# Designing a minibinder for an enterococcal transcription-repair-coupling factor

The surface we are covering is an exposed β-strand, the helix beside it and the mostly hydrophobic patch between them. It belongs to the transcription-repair-coupling factor of an Enterococcus species. Our 66-residue minibinder lays its own strand along the target's and brings its second helix over the patch.

Here is the target: MEIDLGVDAYLPDTYVSDQRQKIEIYKRIRELESQEMLDELEDDLLDRFGEYPEEVAHLLTVGQLKMDGDRALLETMRKQQETVIFTLSKVGTKRYSVEQLFEALSETTLKAGLGVEKEKMVIRLTIPKTMSEAVWLLEIQRFVKALRQQKYLSV

And here is the starting design: QEISEEFLENLEEFKEEFEEFLKNGGSHVVEFDIKEYKDPEELAMLKEFFADFIEKAFDEFEEKNQ

Computed backbone of the complex, before any changes:
């Protein structure tokens, strides 16, 4: 899936100075397929480099969103101005009942939109202008995780 | 009657937008604030609206692509 949230997600030189180690870490993030792999990566970063700065926290958050979003059959996740727009794949569009969508949406406090664009279901979450980046990132993580958890009920 | 007049007006607006979408096609997103629907009966009616909307939008799209 494609993610574009407009957050600074990278490894600063002050945290990881060696370019070969940066390449290794970015590769592990691209190859994340499970929560266990993410937890191991986080533990490894803490052991090797210590407490990580905000940019690295965002990198881990984007990694988790990609894993959970792929399992929820999301095709794209994009922030445009004050909205985050989720597009389900064609397969994902047929996966969920309205009850399941509302259950997932209940995990966030954000205003929602449900609709269709072309052949794909679209979900929009509206970010209040006063809400901090840390807070809305957590809100969308809750929604995407809740959506991912619904797949077993529909199958 | 526990269903508020404001809810019924909002639901009617959603239905009008839906009918226009069925007529003209394209894309359509209905926005709502889930926290405003604390009455279980109103929430159930909203869910029924979306279930009908999604089903009909998908059926209409299939017909146009045949």
């Amino acid at each position: 899936m494609e993610i574009d949230l407009g957050v600074d997600a990278y490894l600063p030189d002050t945290y990881v100075s060696d370019q070969r180690q940066k390449i290794e870490i970015y590769k592990r993030i691209r190859e994340l397929e499970s929560q266990e792999m993410l937890d191991e990566l986080e533990d490894d970063l803490l052991d090797r480099f210590g407490e990580y700065p905000e940019e690295v926290a965002h990198l881990l958050t984007v990694g988790q969103l990609k894993m959970d979003g792929d399992r929820a059959l999301l095709e794209t996740m994009r922030k445009q101005q004050e909205t985050v727009i989720f597009t389900l794949s064609k397969v994902g569009t047929k996966r969920y009942s309205v009850e399941q969508l509302f259950e997932a949406l209940s995990e966030t406090t954000l205003k929602a939109g449900l609709g269709v664009e072309k052949e794909k279901m679209v979900i929009r979450l509206t970010i209040p202008k006063t809400m901090s980046e840390a807070v809305w990132l957590l809100e969308i993580q809750r929604f995407v995780k809740a959506l991912r958890q619904q797949k077993y009920l529909s199958v | 009657q526990e269903i508020s007049e404001e809810f019924l007006e909002n639901l009617e607006e959603f239905k009008e937008e839906f009918e226009e979408f069925l007529k003209n096609g394209g894309s359509h997103v209905v926005e709502f604030d889930i926290k405003e629907y604390k009455d279980p009966e109103e929430l159930a009616m909203l869910k029924e609206f979306f279930a009908d909307f999604i089903e009909k939008a998908f059926d209409e799209f299939e017909e146009k692509n045949q």

All the structures and binding outcomes come from computation, and none has been measured. In each round, a script mutates the working design, meaning the best so far, and we compare the two. Mutations are always in the binder, and every residue numbered above 66 is the target's.

## The hydrophobic patch and its rim

We begin with Phe32His in the binder's strand and Phe61Leu in its second helix, and the modelled interface deteriorates sharply. Phe32 normally rests against the target's Phe102, Ala112 and Leu114, while Phe61 lies on Lys118 and Glu119. The variant cannot be placed reliably. A polar histidine plausibly suits that greasy patch poorly, but we cannot separate the two mutations.

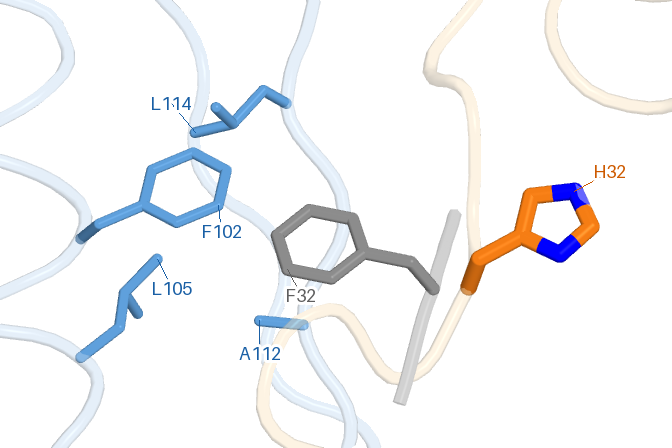
Phe32His beside the target's Phe102, Leu105, Ala112 and Leu114, with the old side chain gray, the new one orange and target residues blue. In every panel, a dashed line is a polar contact in that particular model; only those that persist from model to model count as bonds in the text.

Round two pairs Ser27Gly in the strand with Phe50His in the second helix, and scores below the working design. Ser27 touches the target's Glu117, and Phe50 covers Val98, Phe102 and Leu114. Again the binding position becomes uncertain. Glycine may loosen the strand, histidine may be too polar for the patch, or both.

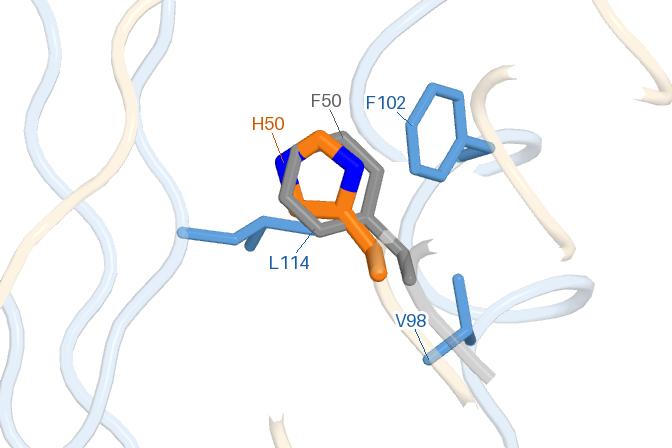
Phe50His with the target's Val98, Phe102 and Leu114.

With Val30Leu in the strand and Phe61Ser in the second helix, the prediction is essentially unchanged. Residue 30 keeps its backbone hydrogen bond to the target's Leu114, which needs no particular side chain. Ser61 gives up the ring's contact with Lys118 but hydrogen-bonds to the backbone of Glu119, possibly an even trade. We keep the starting design.

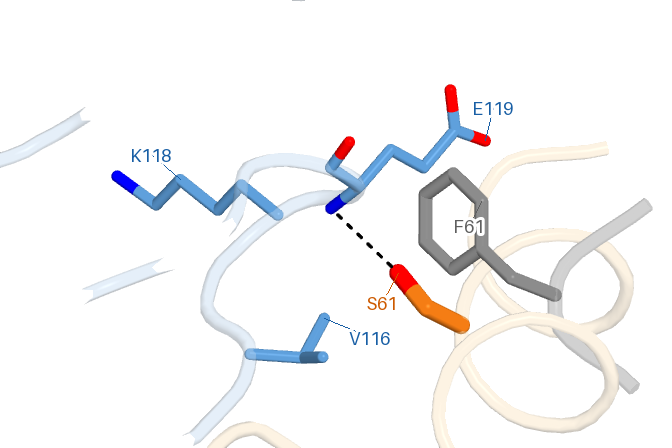
Phe61Ser near the target's Val116, Lys118 and Glu119.

Next come Gly26Asp, in the loop before the strand, and Phe50Met. The modelled interface improves, and both are carried forward. Gly26 only grazes the target, whereas Asp26 makes a backbone hydrogen bond with Lys118, extending the strand pairing. Met50 covers the same Val98, Phe102 and Leu114 with a flexible hydrophobic chain, and the binder's Phe32 now reaches Leu105. Either mutation could be responsible.

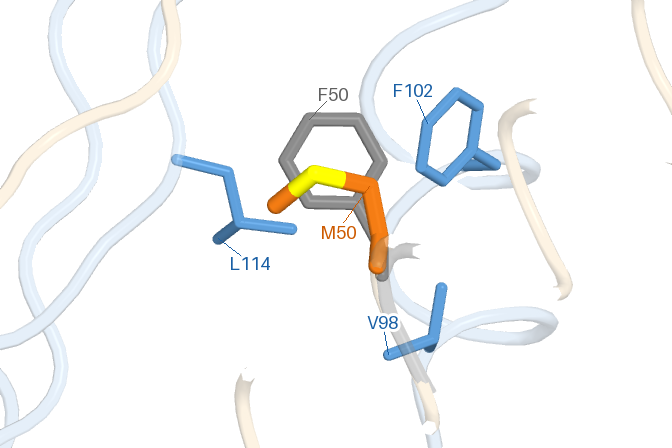
Phe50Met among the target's Val98, Phe102 and Leu114.

## The paired strand and its flanking loops

Round five tries Val29Trp in the strand, and this is expected to be a much weaker binder. Valine lies across the target's Gly113, Leu114 and Arg124. Tryptophan keeps Gly113 and Arg124 but loses Leu114, and the backbone bond from Asp26 to Lys118 disappears. The bulky ring probably disturbs a pairing that compact, strand-favoring valine allows.

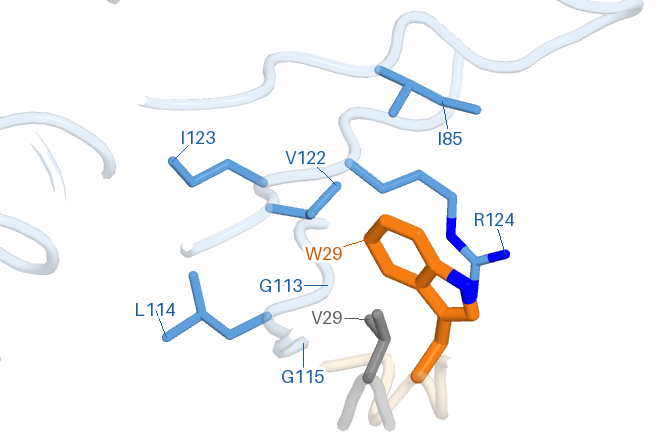
Val29Trp with target residues including Gly113, Leu114, Val122 and Arg124.

Combining Glu31Arg in the strand with Ile54Ala in the second helix scores far below the working design. Glu31 forms a salt bridge with the target's Arg124, and Ile54 sits against Gly115 and Met121. The variant has no dependable placement. Arginine would set one positive charge beside another, and alanine would remove hydrophobic bulk, so either could be costly.

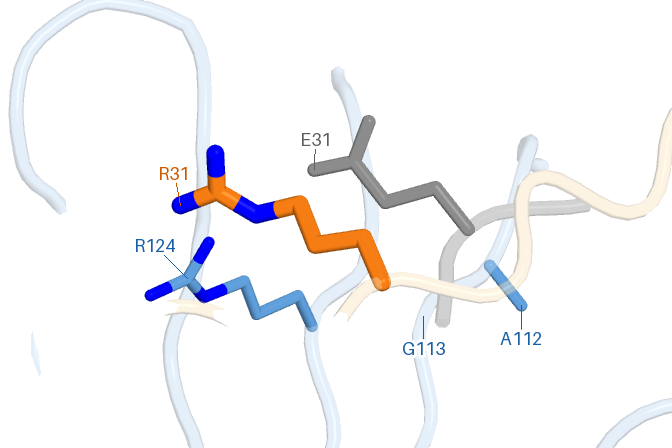
Glu31Arg, laid onto the earlier design's pose, near the target's Ala112, Gly113 and Arg124.

What about Ile34Met, in the loop after the strand? It scores about level with the working design, so isoleucine stays. Ile34 touches the target's Leu105, while methionine meets Phe102 and Ser106 on the same helix. This position seems to accept different hydrophobic shapes.

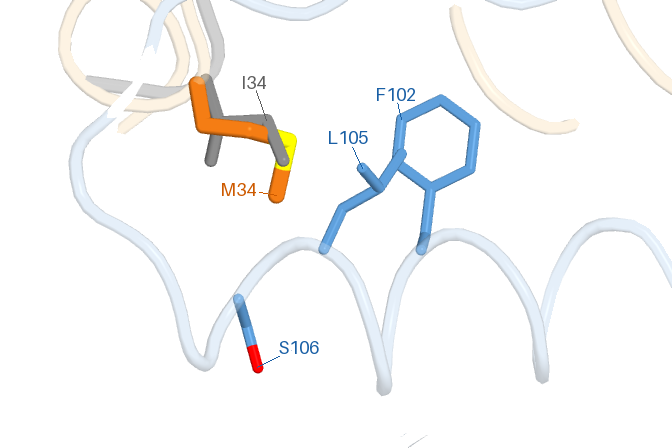
Ile34Met beside the target's Phe102, Leu105 and Ser106.

Round eight brings Val29Tyr together with Ala51Phe in the second helix, and the modelled interface deteriorates severely. Both replace small side chains that already touch the target, Val29 along its strand and Ala51 at Val98. No convincing complex emerges. Crowding would fit what we saw with tryptophan at 29, though Phe51 may contribute too.

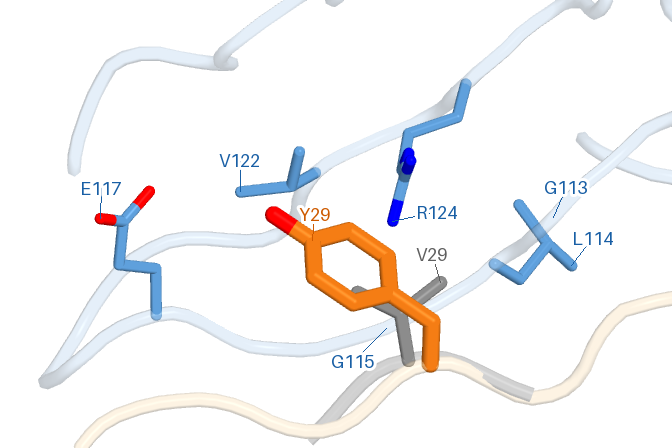
Val29Tyr with target residues including Gly113, Leu114, Glu117 and Arg124.

Now take Phe21Leu, in the first helix, with Asp26Glu. We expect a weaker binder. Phe21 leans on the target's Val116, which the shorter leucine no longer reaches consistently. Glu26 keeps the negative charge but loses the backbone bond to Lys118 and merely brushes Val116. Both losses are plausible causes.

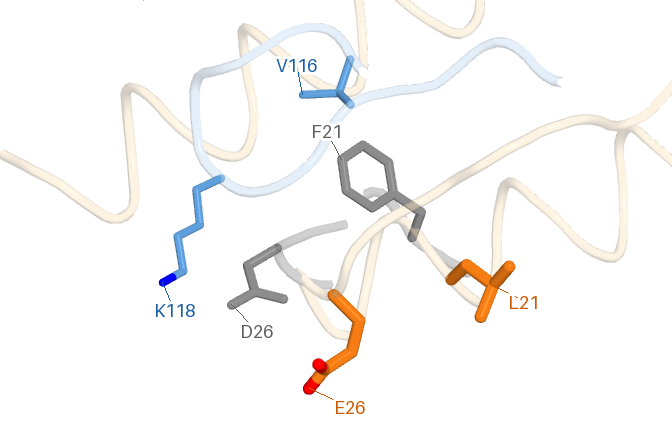
Asp26Glu and Phe21Leu near the target's Val116 and Lys118.

Shortening the strand's acid with Glu31Asp leaves the modelled interface about as good as before, and is not adopted. Aspartate still forms the salt bridge to the target's Arg124. That flexible partner can apparently meet either length of side chain.

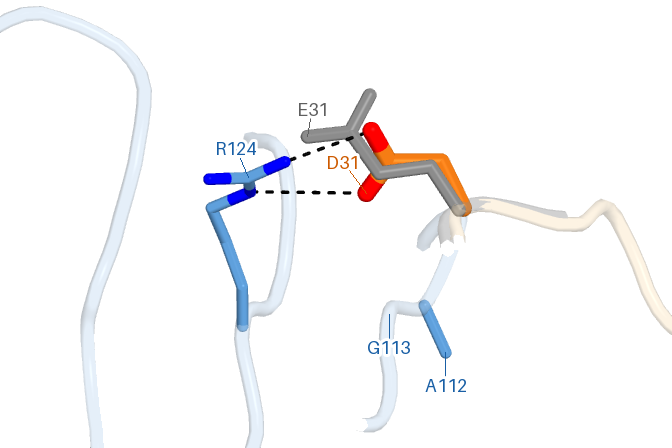
Glu31Asp with the target's Ala112, Gly113 and Arg124.

Round eleven adds a single hydroxyl, Phe32Tyr, and the result scores far below the working design. Phe32 nestles among the target's Phe102, Leu105, Ala112, Gly113 and Leu114, with its backbone bonded to Ala112. With tyrosine, the binder's position becomes unclear. This time the mutation stands alone, and the likely explanation is a snug, nonpolar pocket with neither room nor a partner for the hydroxyl.

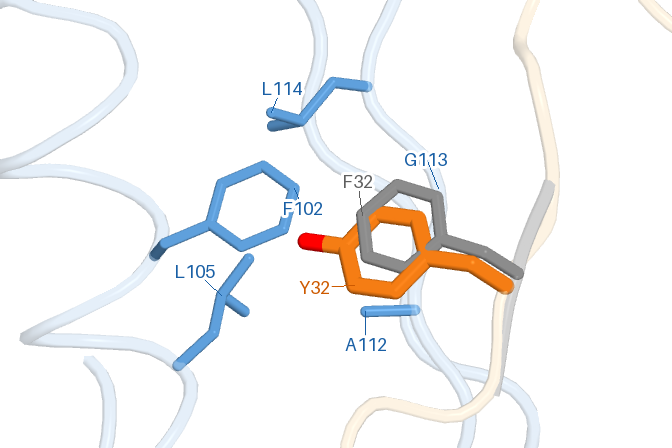
Phe32Tyr among the target's Phe102, Leu105, Ala112, Gly113 and Leu114.

One position earlier, we try Glu31Tyr. This is expected to be a stronger binder, and it becomes the working design. The salt bridge gives way to a ring that lies against the target's Gly113 and Arg124 and hydrogen-bonds to the arginine. Glycine leaves the backbone exposed, and arginine offers a flat group that suits aromatic rings, so the added coverage may outweigh the lost charge pair. Neighboring side chains in a strand point opposite ways, which helps explain why tyrosine fares so differently at 31 and 32.

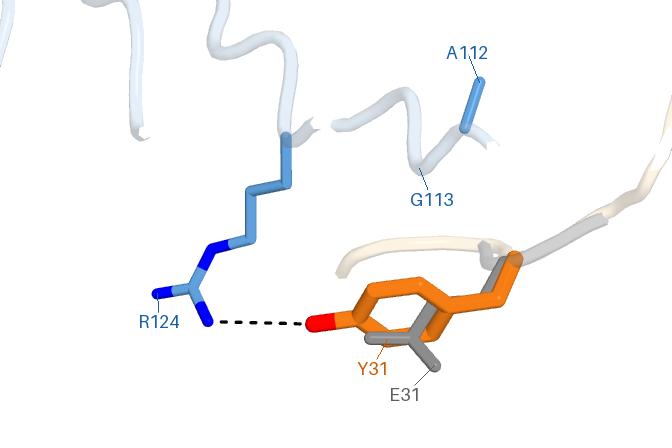
Glu31Tyr beside the target's Ala112, Gly113 and Arg124.

## The second helix and the ends of the strand

Round thirteen reverses a charge in the second helix with Glu62Arg, and the modelled interface deteriorates. Neither side chain touches the target consistently. Elsewhere, the binder's Phe21 loses Val116, Ile34 loses Leu105, and Lys35 loses its hydrogen bond to the backbone of Thr109. The contacts do not tell us why this mutation has such distant effects.

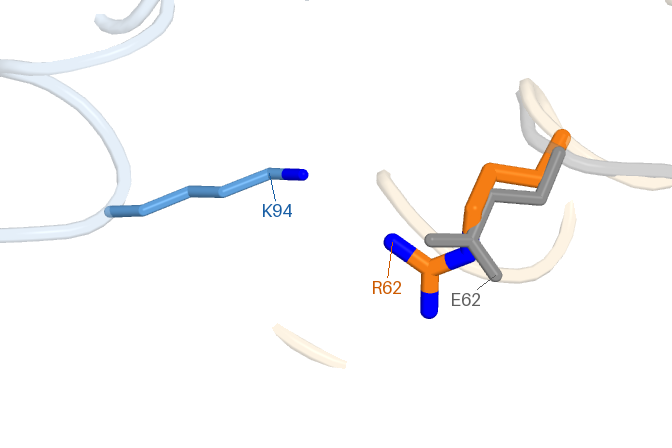
Glu62Arg with the target's Lys94.

Ile34His and Met50Ile together score below the working design. His34 exchanges hydrophobic contact with the target's Phe102 and Leu105 for hydrogen bonds to the backbone of Leu105 and Thr108. Ile50 keeps methionine's partners, although it is branched and stiffer. The new bonds may not repay the lost packing, but we cannot clear Ile50.

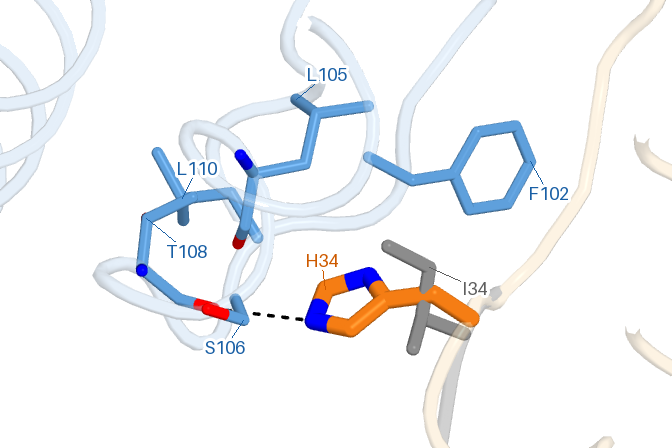
Ile34His with target residues including Phe102, Leu105 and Thr108.

Then we have His28Leu in the strand and Phe58Arg in the second helix, which are expected to give a weaker binder. Residue 28 retains its backbone bond to the target's Val116. Phe58 rests on Thr93, Val116 and Glu119, whereas arginine turns toward Lys94 and bonds to the backbone of Thr93 and Tyr96. Uncovering Val116 could be the cost, though Leu28 is not tested alone.

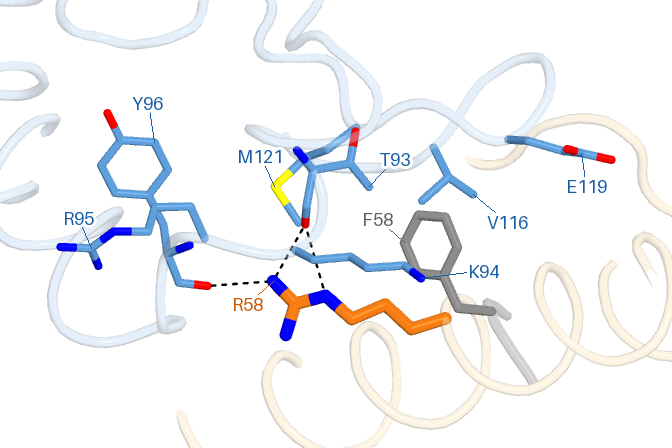
Phe58Arg with target residues including Thr93, Lys94, Tyr96, Val116 and Glu119.

In round sixteen, the mutation is His28Tyr. It scores above the working design and is carried forward. Its own contact is still the backbone bond to the target's Val116. Around it, the binder's Val29 gains Glu117, Phe32 regains Gly113 and Lys47 reaches Val98, while Ile54 loses Gly115. Tyrosine favors strands and may steady this one, but its direct contact does not explain the gain.

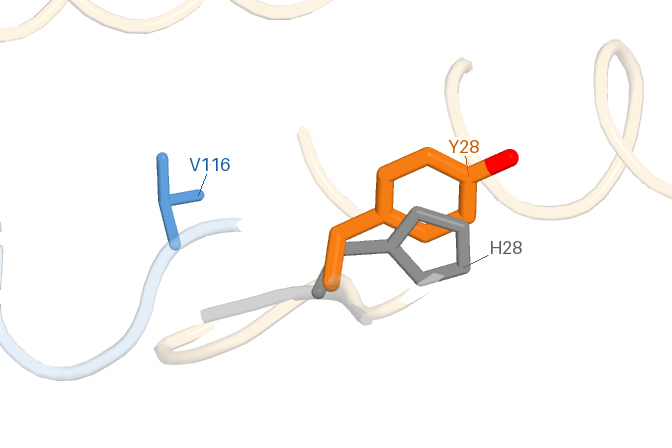
His28Tyr beside the target's Val116.

With Ile54Leu and Phe61Ser, both in the second helix, the modelled interface deteriorates. Leu54 keeps the target's Met121 but loses Leu114, and Ser61 keeps Glu119 but loses Val116. Each gives up a hydrophobic partner, so this pair alone cannot tell us which matters.

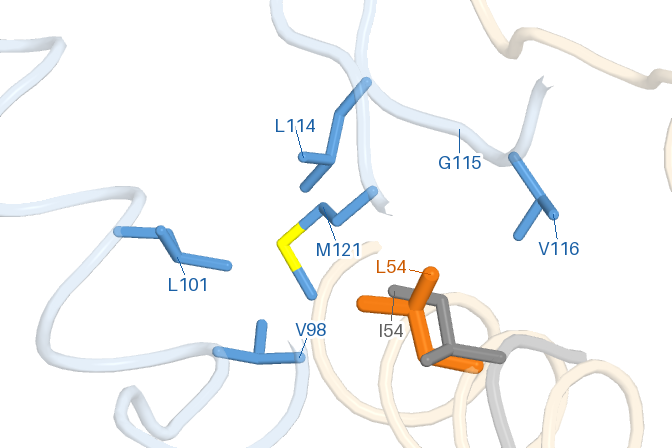
Ile54Leu with target residues including Val98, Leu114, Val116 and Met121.

Phe61Ser by itself also scores below the working design. Serine hydrogen-bonds to the target's Glu119 but leaves Val116, and other contacts hold. Losing that hydrophobic cover could therefore account for the previous round without Leu54. Why did serine cost nothing apparent in round three? There it came with Val30Leu, in a design whose Phe61 lay on Lys118 and Glu119 and may have had less to lose.

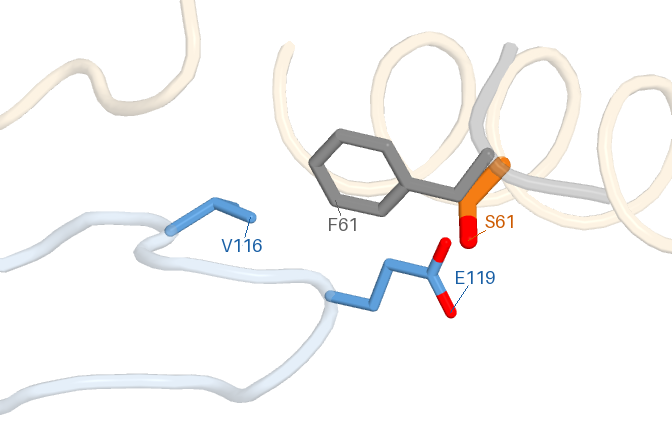
Phe61Ser with the target's Val116 and Glu119.

Round nineteen tries Phe32Ala in the strand, and we expect a far weaker binder. Alanine removes the ring that sits among the target's Phe102, Leu105 and Leu114, and the prediction no longer settles on a trustworthy complex. Its backbone could still bond to Ala112, so the empty pocket is the likely problem. Together with the tyrosine and histidine variants, this suggests that the site needs both the right size and a nonpolar surface.

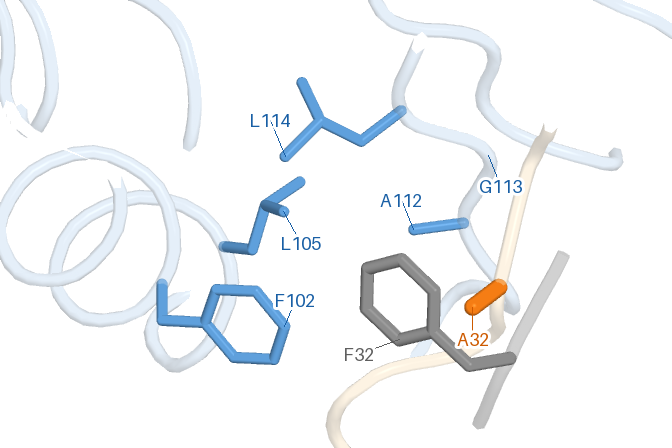
Phe32Ala, laid onto the earlier design's pose, among the target's Phe102, Leu105, Ala112, Gly113 and Leu114.

## The interface as a whole

The best design is the one from round sixteen, carrying Gly26Asp, His28Tyr, Glu31Tyr and Phe50Met. It scores far above the starting design, and its interface is predicted with confidence.

Here is its sequence: QEISEEFLENLEEFKEEFEEFLKNGDSYVVYFDIKEYKDPEELAMLKEFMADFIEKAFDEFEEKNQ

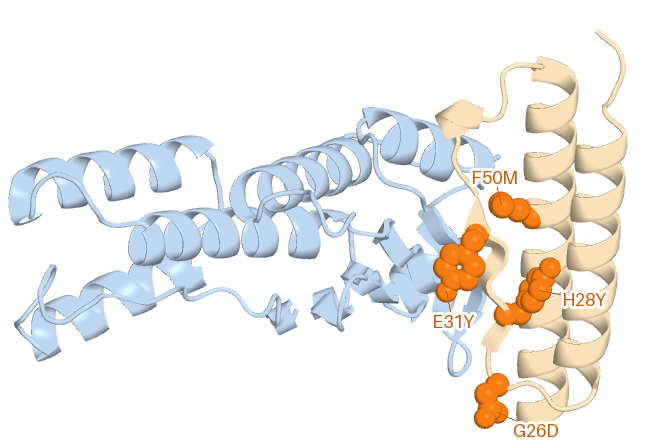
The final complex, with the target pale blue, the binder pale orange and the side chains that differ from the start as orange spheres.

So what does this target want? The predictions favor a strand whose backbone pairs at binder positions 26, 28, 30 and 32 with the target's Lys118, Val116, Leu114 and Ala112. Along it, they favor phenylalanine at 32 to fill the pocket by Phe102, compact valine at 29, tyrosine at 31 against Arg124, and tyrosine at 28 for less obvious reasons.

Around the strand, they favor hydrophobic cover: isoleucine or methionine at 34, methionine at 50, isoleucine at 54, and phenylalanines at 21, 58 and 61 around the target's Val116. The preferences at 21, 50, 54 and 58, like that for aspartate at 26, rest on paired mutations and are less certain. The binder's Lys47 keeps a salt bridge to Glu99, but is never varied.

The predictions argue against shrinking Phe32 or making it polar, putting large rings at 29, placing arginine at 62 or, tentatively, at 31, and trading hydrophobic contact for a hydrogen bond at the rim.